Side-chain changes in a minibinder against a helix-turn-helix protein

The starting design is a 90-residue minibinder that rests its third and fourth helices, and the loop between them, against a helix-turn-helix protein from Pseudomonadota, or possibly one domain of it. Every structure and binding outcome here comes from computation, and none from experiment.

Target sequence: MLTGAQIRMARGYLNWSVARLEEASGVSATTIKRMEKSEGIPKTMSDKLVDIRRVFEGAGLEFTPENGHAAGVRPRLKPEASSE

Starting design: SEEAEEAMAAARAAFAELRAASPEEQLRLADQHERELRRRFKSPAAQRAAEDLKNLISNYVRHGDGDIEKIEEGFLNRFLEDIEDEEAEQ

On binder helix 3, Glu51 and Asp52 pair with target Arg8, while Asn55, Leu56 and Asn59 gather around target Met9. Loop residue Asp65 pairs with target Arg74, and helix 4 runs past target Arg11, Asn15, Lys33 and Lys37. Residues belong to the binder unless marked as the target's. Each variant is compared with the parent sequence, the best design so far.

True or false: p.Arg62Pro with p.Arg78Glu strengthens binding to the target?

Prediction: False; binding is expected to weaken. Pro62 gives up the arginine's hydrogen bond to target His69, and proline can distort a helix. On helix 4, Glu78 gains a salt bridge to target Arg11 but brings a like charge to the arginine's old partner, target Glu36. Either change could be responsible.

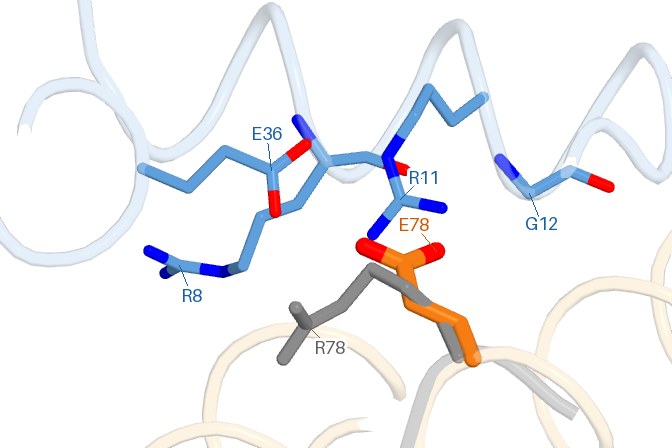
The p.Arg78Glu change, old side chain gray and new one orange, with target Arg8, Arg11, Gly12 and Glu36 in blue. Each close-up shows one of several predicted models, with close polar atoms joined by dashes; the text counts only contacts that most of the models share.

Is p.Gly74Lys deleterious to binding of the target?

Prediction: Yes, it is computed to be strongly deleterious. Gly74, on helix 4, only grazes target Gly12 and Asn15. Lysine engages both, but His63 and Asp65 lose their polar bonds to target Arg74, and Ile71 leaves target Tyr13. A long side chain here probably disturbs how the binder seats.

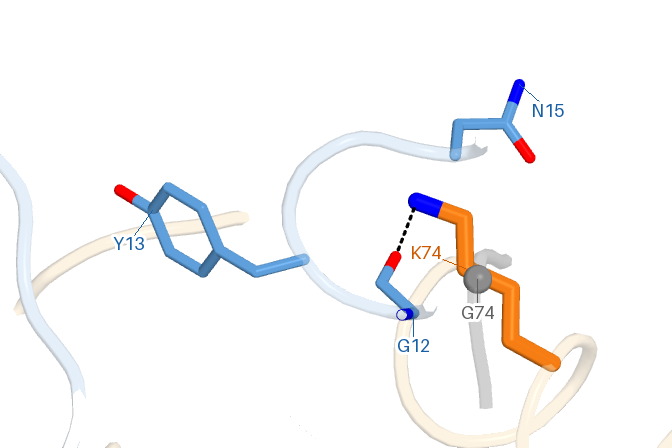
The p.Gly74Lys change beside target Gly12, Tyr13 and Asn15.

Would p.Asn55His with p.Leu56Met hurt how this binder sticks to the target?

Prediction: Yes, it is predicted to hurt. Both helix 3 positions still touch target Met9, and Met56 also reaches target Gly12 and Tyr13. However, Asn59 comes away from target Met9. The larger residues may crowd this patch, though their effects cannot be separated.

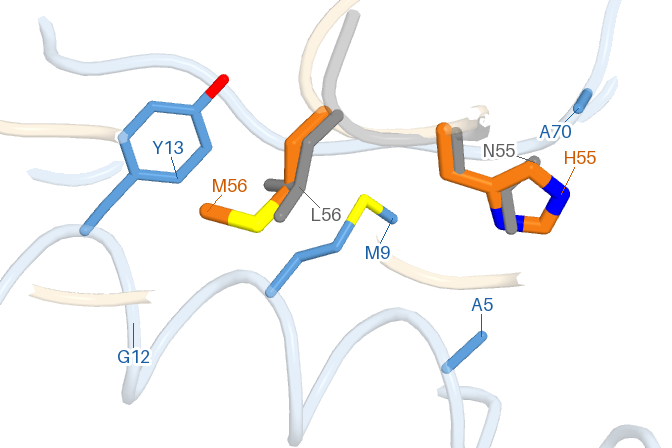
The p.Asn55His and p.Leu56Met changes with target Met9, Gly12 and Tyr13.

Does p.Glu89Lys do anything to binding at all?

Prediction: Not really; it is modelled as neutral. At the end of helix 4, a salt bridge to target Lys37 gives way to neighboring positive charges. The chain end is probably flexible enough that this pairing matters little.

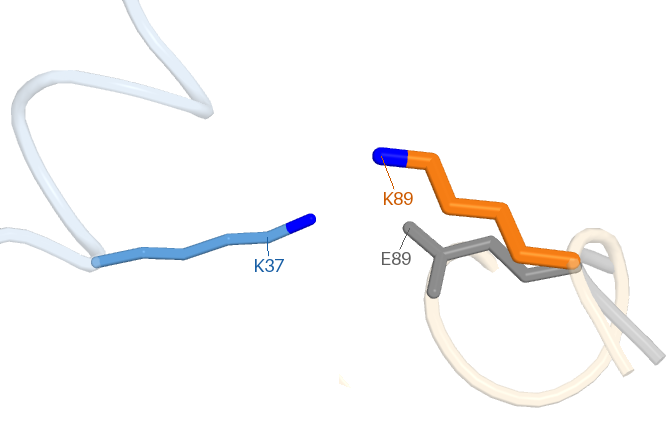
The p.Glu89Lys change next to target Lys37.

Is the variant with p.Asn55Gln and p.Gly66Ala a stronger binder than the parent sequence?

Prediction: No, it is expected to be weaker. Gln55 only skims target Met9, where asparagine sits snugly. In the loop, Ala66 reaches target Tyr13, but Asn59 leaves target Met9 and His63 loses its hydrogen bond to target Arg74. Either the longer amide or a stiffer loop could explain this.

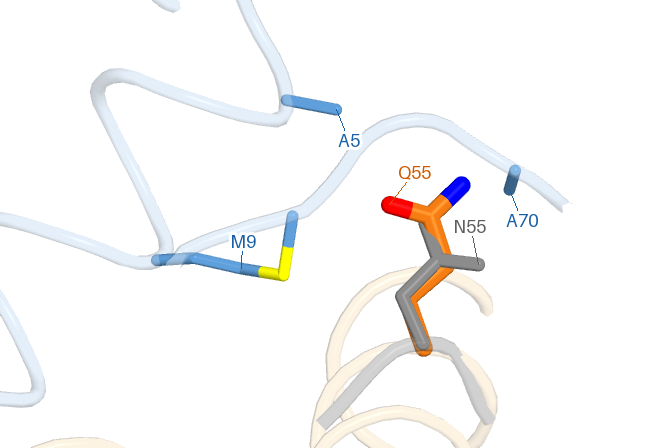
The p.Asn55Gln change among target Ala5, Met9 and Ala70.

True or false: p.Arg48Met with p.Gly66Ala strengthens binding to the target?

Prediction: False; modelled binding gets weaker. Met48, on helix 3, stays against target Arg8 and Lys37 while removing a positive charge, which looks helpful. Yet Ala66 again meets target Tyr13, and His63 again loses its hydrogen bond to target Arg74. The repetition casts suspicion on the loop change without isolating it.

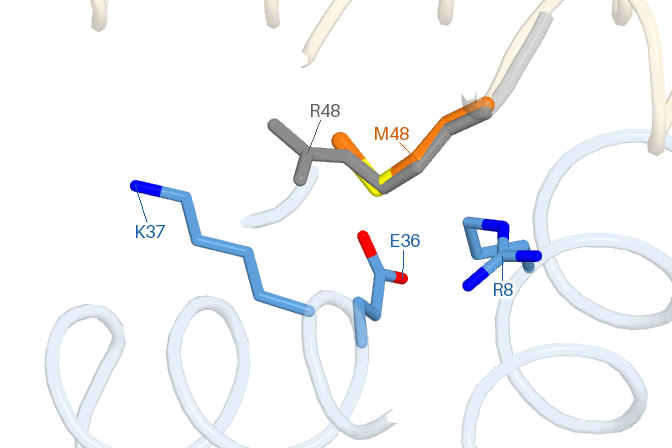
The p.Arg48Met change with target Arg8, Glu36 and Lys37.

Is p.Leu56Gln with p.Asp65Ile deleterious to binding of the target?

Prediction: Yes, the pair is predicted to be deleterious. Gln56 still touches target Met9, but offers a polar group to a greasy side chain. Ile65 trades the salt bridge with target Arg74 for contact with target Pro75. Both exchanges plausibly carry a cost.

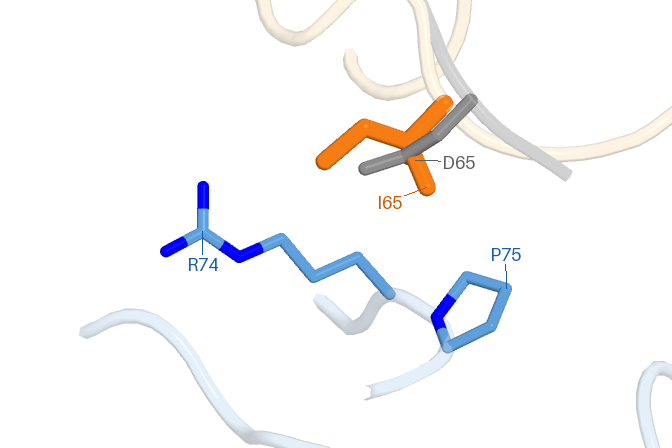
The p.Asp65Ile change beside target Arg74 and Pro75.

Would p.Glu81Ala hurt how this binder sticks to the target?

Prediction: Yes, it is expected to hurt. Glu81, on helix 4, forms a salt bridge with target Arg11, whereas alanine makes no lasting contact. Links to target Asn15 and Lys37 also disappear. An acid seems well suited to this basic part of the surface.

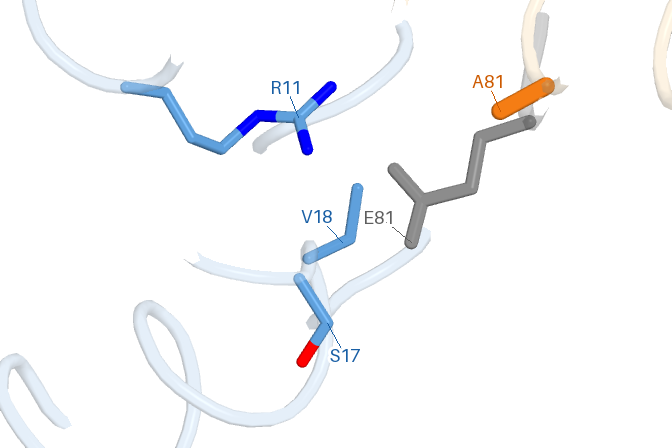
The p.Glu81Ala change near target Arg11, Ser17 and Val18.

Does p.Arg78Met do anything to binding at all?

Prediction: Yes, it strengthens computed binding. Arg78 pairs with target Glu36 but presses its positive charge against target Arg8 and Arg11. Methionine still lies along both arginines and also covers target Gly12. Relief of repulsion with packing preserved probably outweighs the lost salt bridges, including Glu51's with target Arg8. The backbone of Tyr60 also gains a hydrogen bond to target Tyr13. This variant becomes the parent sequence.

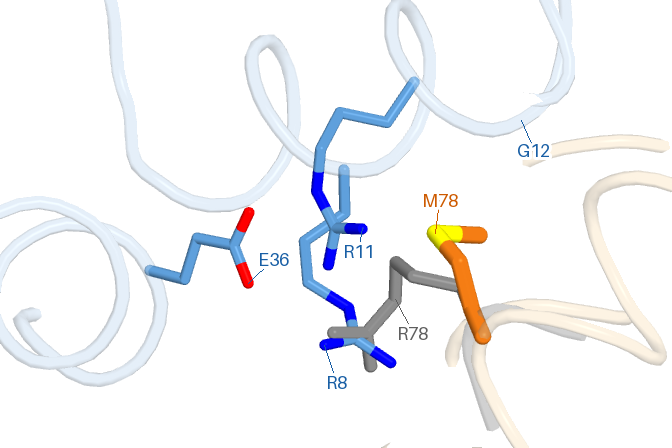
The p.Arg78Met change among target Arg8, Arg11, Gly12 and Glu36.

Is the variant with p.His63Gln and p.Met78Gln a stronger binder than the parent sequence?

Prediction: No, it is predicted to be much weaker. Gln63, on helix 3, exchanges contact with target Thr64 for a hydrogen bond to the backbone of target Val73. Gln78 bonds to the backbone of target Arg8 but leaves target Gly12. Meanwhile, Tyr60 and Asp65 lose their bonds to target Tyr13 and Arg74. Position 78 may prefer a nonpolar residue, though neither change is tested alone.

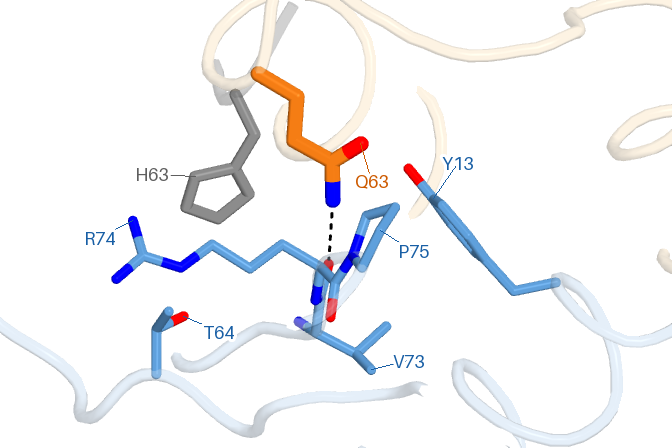
The p.His63Gln change with target Thr64, Val73 and Arg74.

True or false: p.Asp65Gln with p.Met78Asp strengthens binding to the target?

Prediction: False; computed binding gets far weaker. Asp78 pairs with target Arg11 but lacks methionine's packing. Gln65 gives up the salt bridge to target Arg74, and although its backbone bonds to target Tyr13, Leu56, Asn59 and Tyr60 lose their links to that tyrosine. The new polar contacts apparently cannot repay these losses.

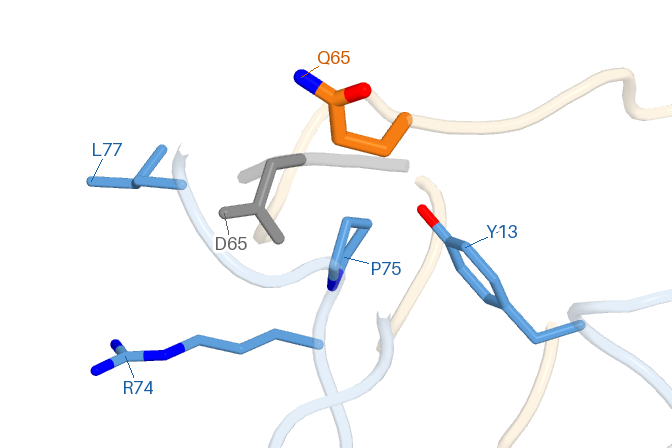
The p.Asp65Gln change near target Tyr13, Arg74 and Pro75.

Is p.Asn59Asp deleterious to binding of the target?

Prediction: Yes, it is modelled as deleterious. Aspartate keeps this helix 3 position's contacts with target Met9 and Val73 but loses the hydrogen bond to target Tyr13. The salt bridge from Asp65 to target Arg74 goes too. Since the shapes are so similar, the site probably favors a neutral amide that can donate as well as accept hydrogen bonds.

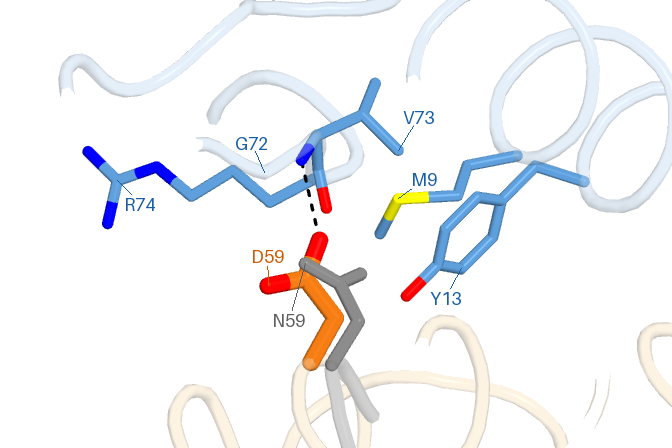
The p.Asn59Asp change among target Met9, Tyr13 and Val73.

Would p.Lys70Phe hurt how this binder sticks to the target?

Prediction: Yes, it is predicted to hurt. Lys70, on helix 4, rests against target Leu14 and Asn15. Phenylalanine keeps both and adds target Tyr13, which loses its hydrogen bond to the backbone of Tyr60. The rigid ring may nudge that tyrosine out of a better arrangement.

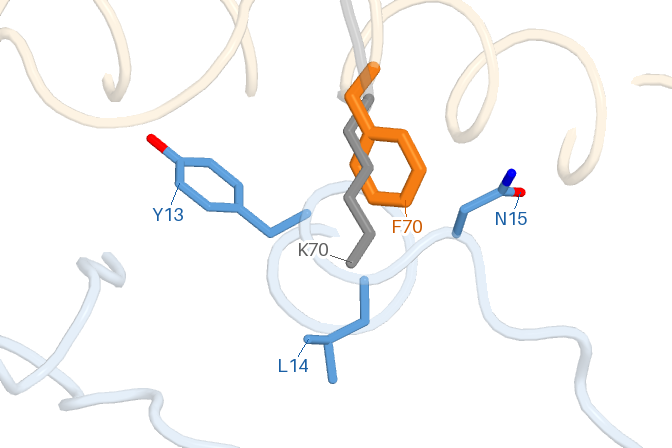
The p.Lys70Phe change beside target Tyr13, Leu14 and Asn15.

Does p.Arg62Tyr with p.Glu73Lys do anything to binding at all?

Prediction: Yes, it is expected to strengthen binding. Tyr62 lies against target His69 as arginine does, and an aromatic ring may suit histidine better. On helix 4, Lys73 only brushes target Asn15, giving up glutamate's hydrogen bond. The contacts do not clearly explain the gain, so the credit belongs to the pair. Both changes join Met78 in the parent sequence.

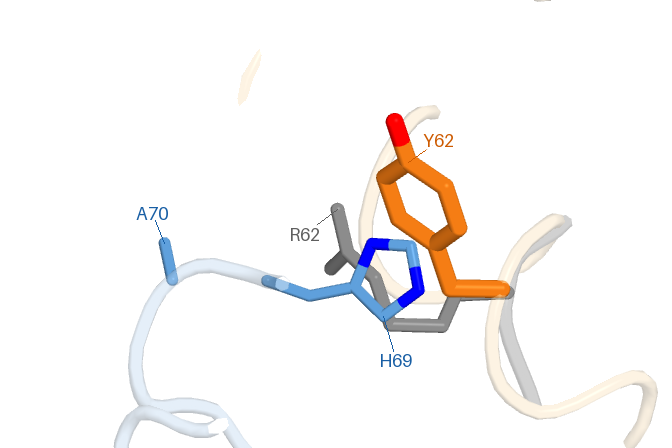
The p.Arg62Tyr change next to target His69 and Ala70.

Is the variant with p.Arg48Gln and p.His63Gln a stronger binder than the parent sequence?

Prediction: No, it is computed to be about equivalent, and the parent sequence stays. Gln48 touches target Arg8 without the like charge, and Gln63 preserves histidine's hydrogen bond to target Thr64. Tyr60 and Asp65 lose their bonds to target Tyr13 and Arg74, so those losses are not always decisive. Gains and costs may cancel here.

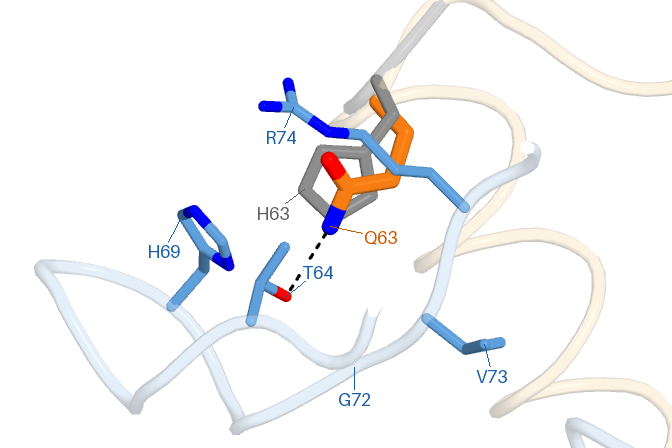
The p.His63Gln change among target Thr64, His69 and Arg74.

True or false: p.Ala11Ile with p.Asp65Leu strengthens binding to the target?

Prediction: False; predicted binding falls sharply. Position 11, on helix 1, has no lasting target contact before or after. Leu65 keeps target Pro75 but loses target Arg74, while Leu56, Asn59 and Tyr60 lose their links to target Tyr13. The loop change is the likelier cause, although Ile11 could affect the binder's fold.

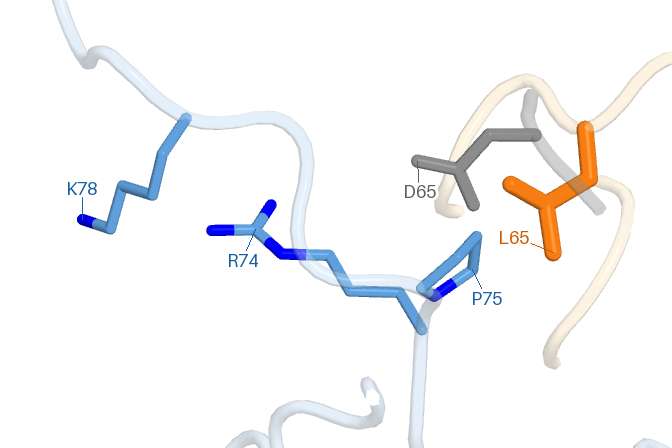
The p.Asp65Leu change with target Arg74, Pro75 and Lys78.

Is p.Ala20Lys with p.Arg48Gln deleterious to binding of the target?

Prediction: No, it is modelled as neutral, and neither change is kept. Position 20, on helix 1, stays out of the interface. Gln48 holds arginine's place against target Arg8, and Asp52 settles against that residue too. Removing the like charge at position 48 seems to buy little.

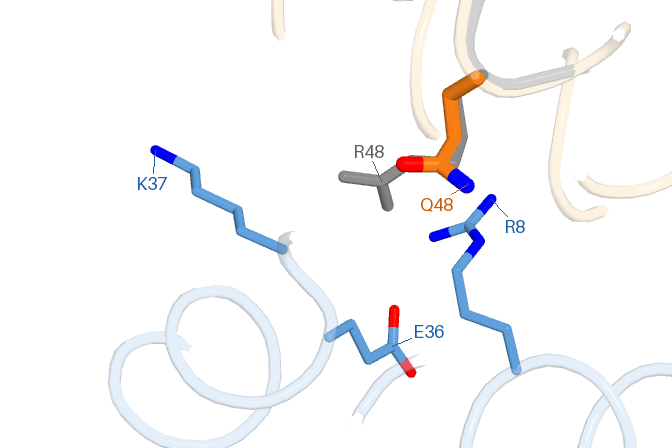
The p.Arg48Gln change near target Arg8, Glu36 and Lys37.

Would p.Arg48Gln with p.Gly66Thr hurt how this binder sticks to the target?

Prediction: Yes, it is expected to hurt. Gln48 still touches target Arg8, while Thr66 loses glycine's faint contact with target Tyr13 and Pro75. Neighboring Asp65 lets go of target Arg74, and Tyr60 loses its bond to target Tyr13. Since the other variants carrying p.Arg48Gln are neutral, the loop probably depends on glycine's small size or backbone freedom.

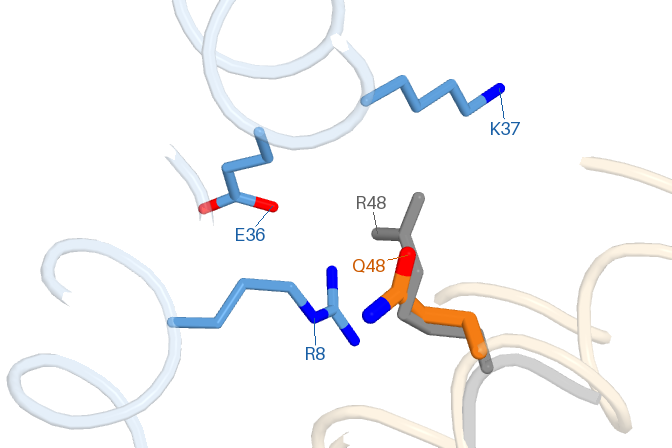
The p.Arg48Gln change alongside target Arg8, Glu36 and Lys37.

The best design overall carries p.Arg62Tyr, p.Glu73Lys and p.Arg78Met. It is predicted to bind far better than the starting design, and its interface is modelled with confidence.

Final design: SEEAEEAMAAARAAFAELRAASPEEQLRLADQHERELRRRFKSPAAQRAAEDLKNLISNYVYHGDGDIEKIEKGFLNMFLEDIEDEEAEQ

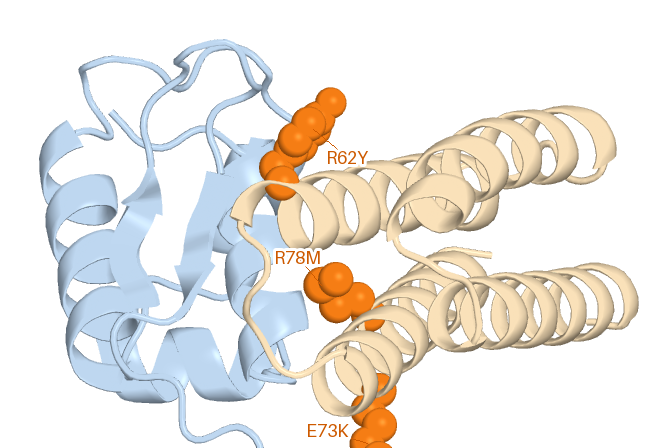
The final complex, with the target pale blue, the binder pale orange and the side chains that differ from the start as orange spheres.

The predictions favor a binder that meets target Arg8, Arg11 and Gly12 with a flexible nonpolar side chain, Met78, and places acids around it. Asp52 and Asp82 pair with target Arg8, Glu81 with target Arg11, and Asp85 with target Lys33. Around target Met9 and Tyr13, they favor compact Asn55, nonpolar Leu56 and the neutral amide of Asn59. The loop fares best with acidic Asp65 facing target Arg74 and glycine at position 66, although changes at those two sites always come with others. Aromatic Tyr62, against target His69, is favored together with Lys73.

The predictions argue against a long side chain at position 74, a charged or polar one at 78, an acid at 59, phenylalanine at 70 and removal of the acid at 81. Charge at positions 48 and 89 appears to matter little. A new contact is best judged by what it displaces, especially around target Tyr13 and Arg74.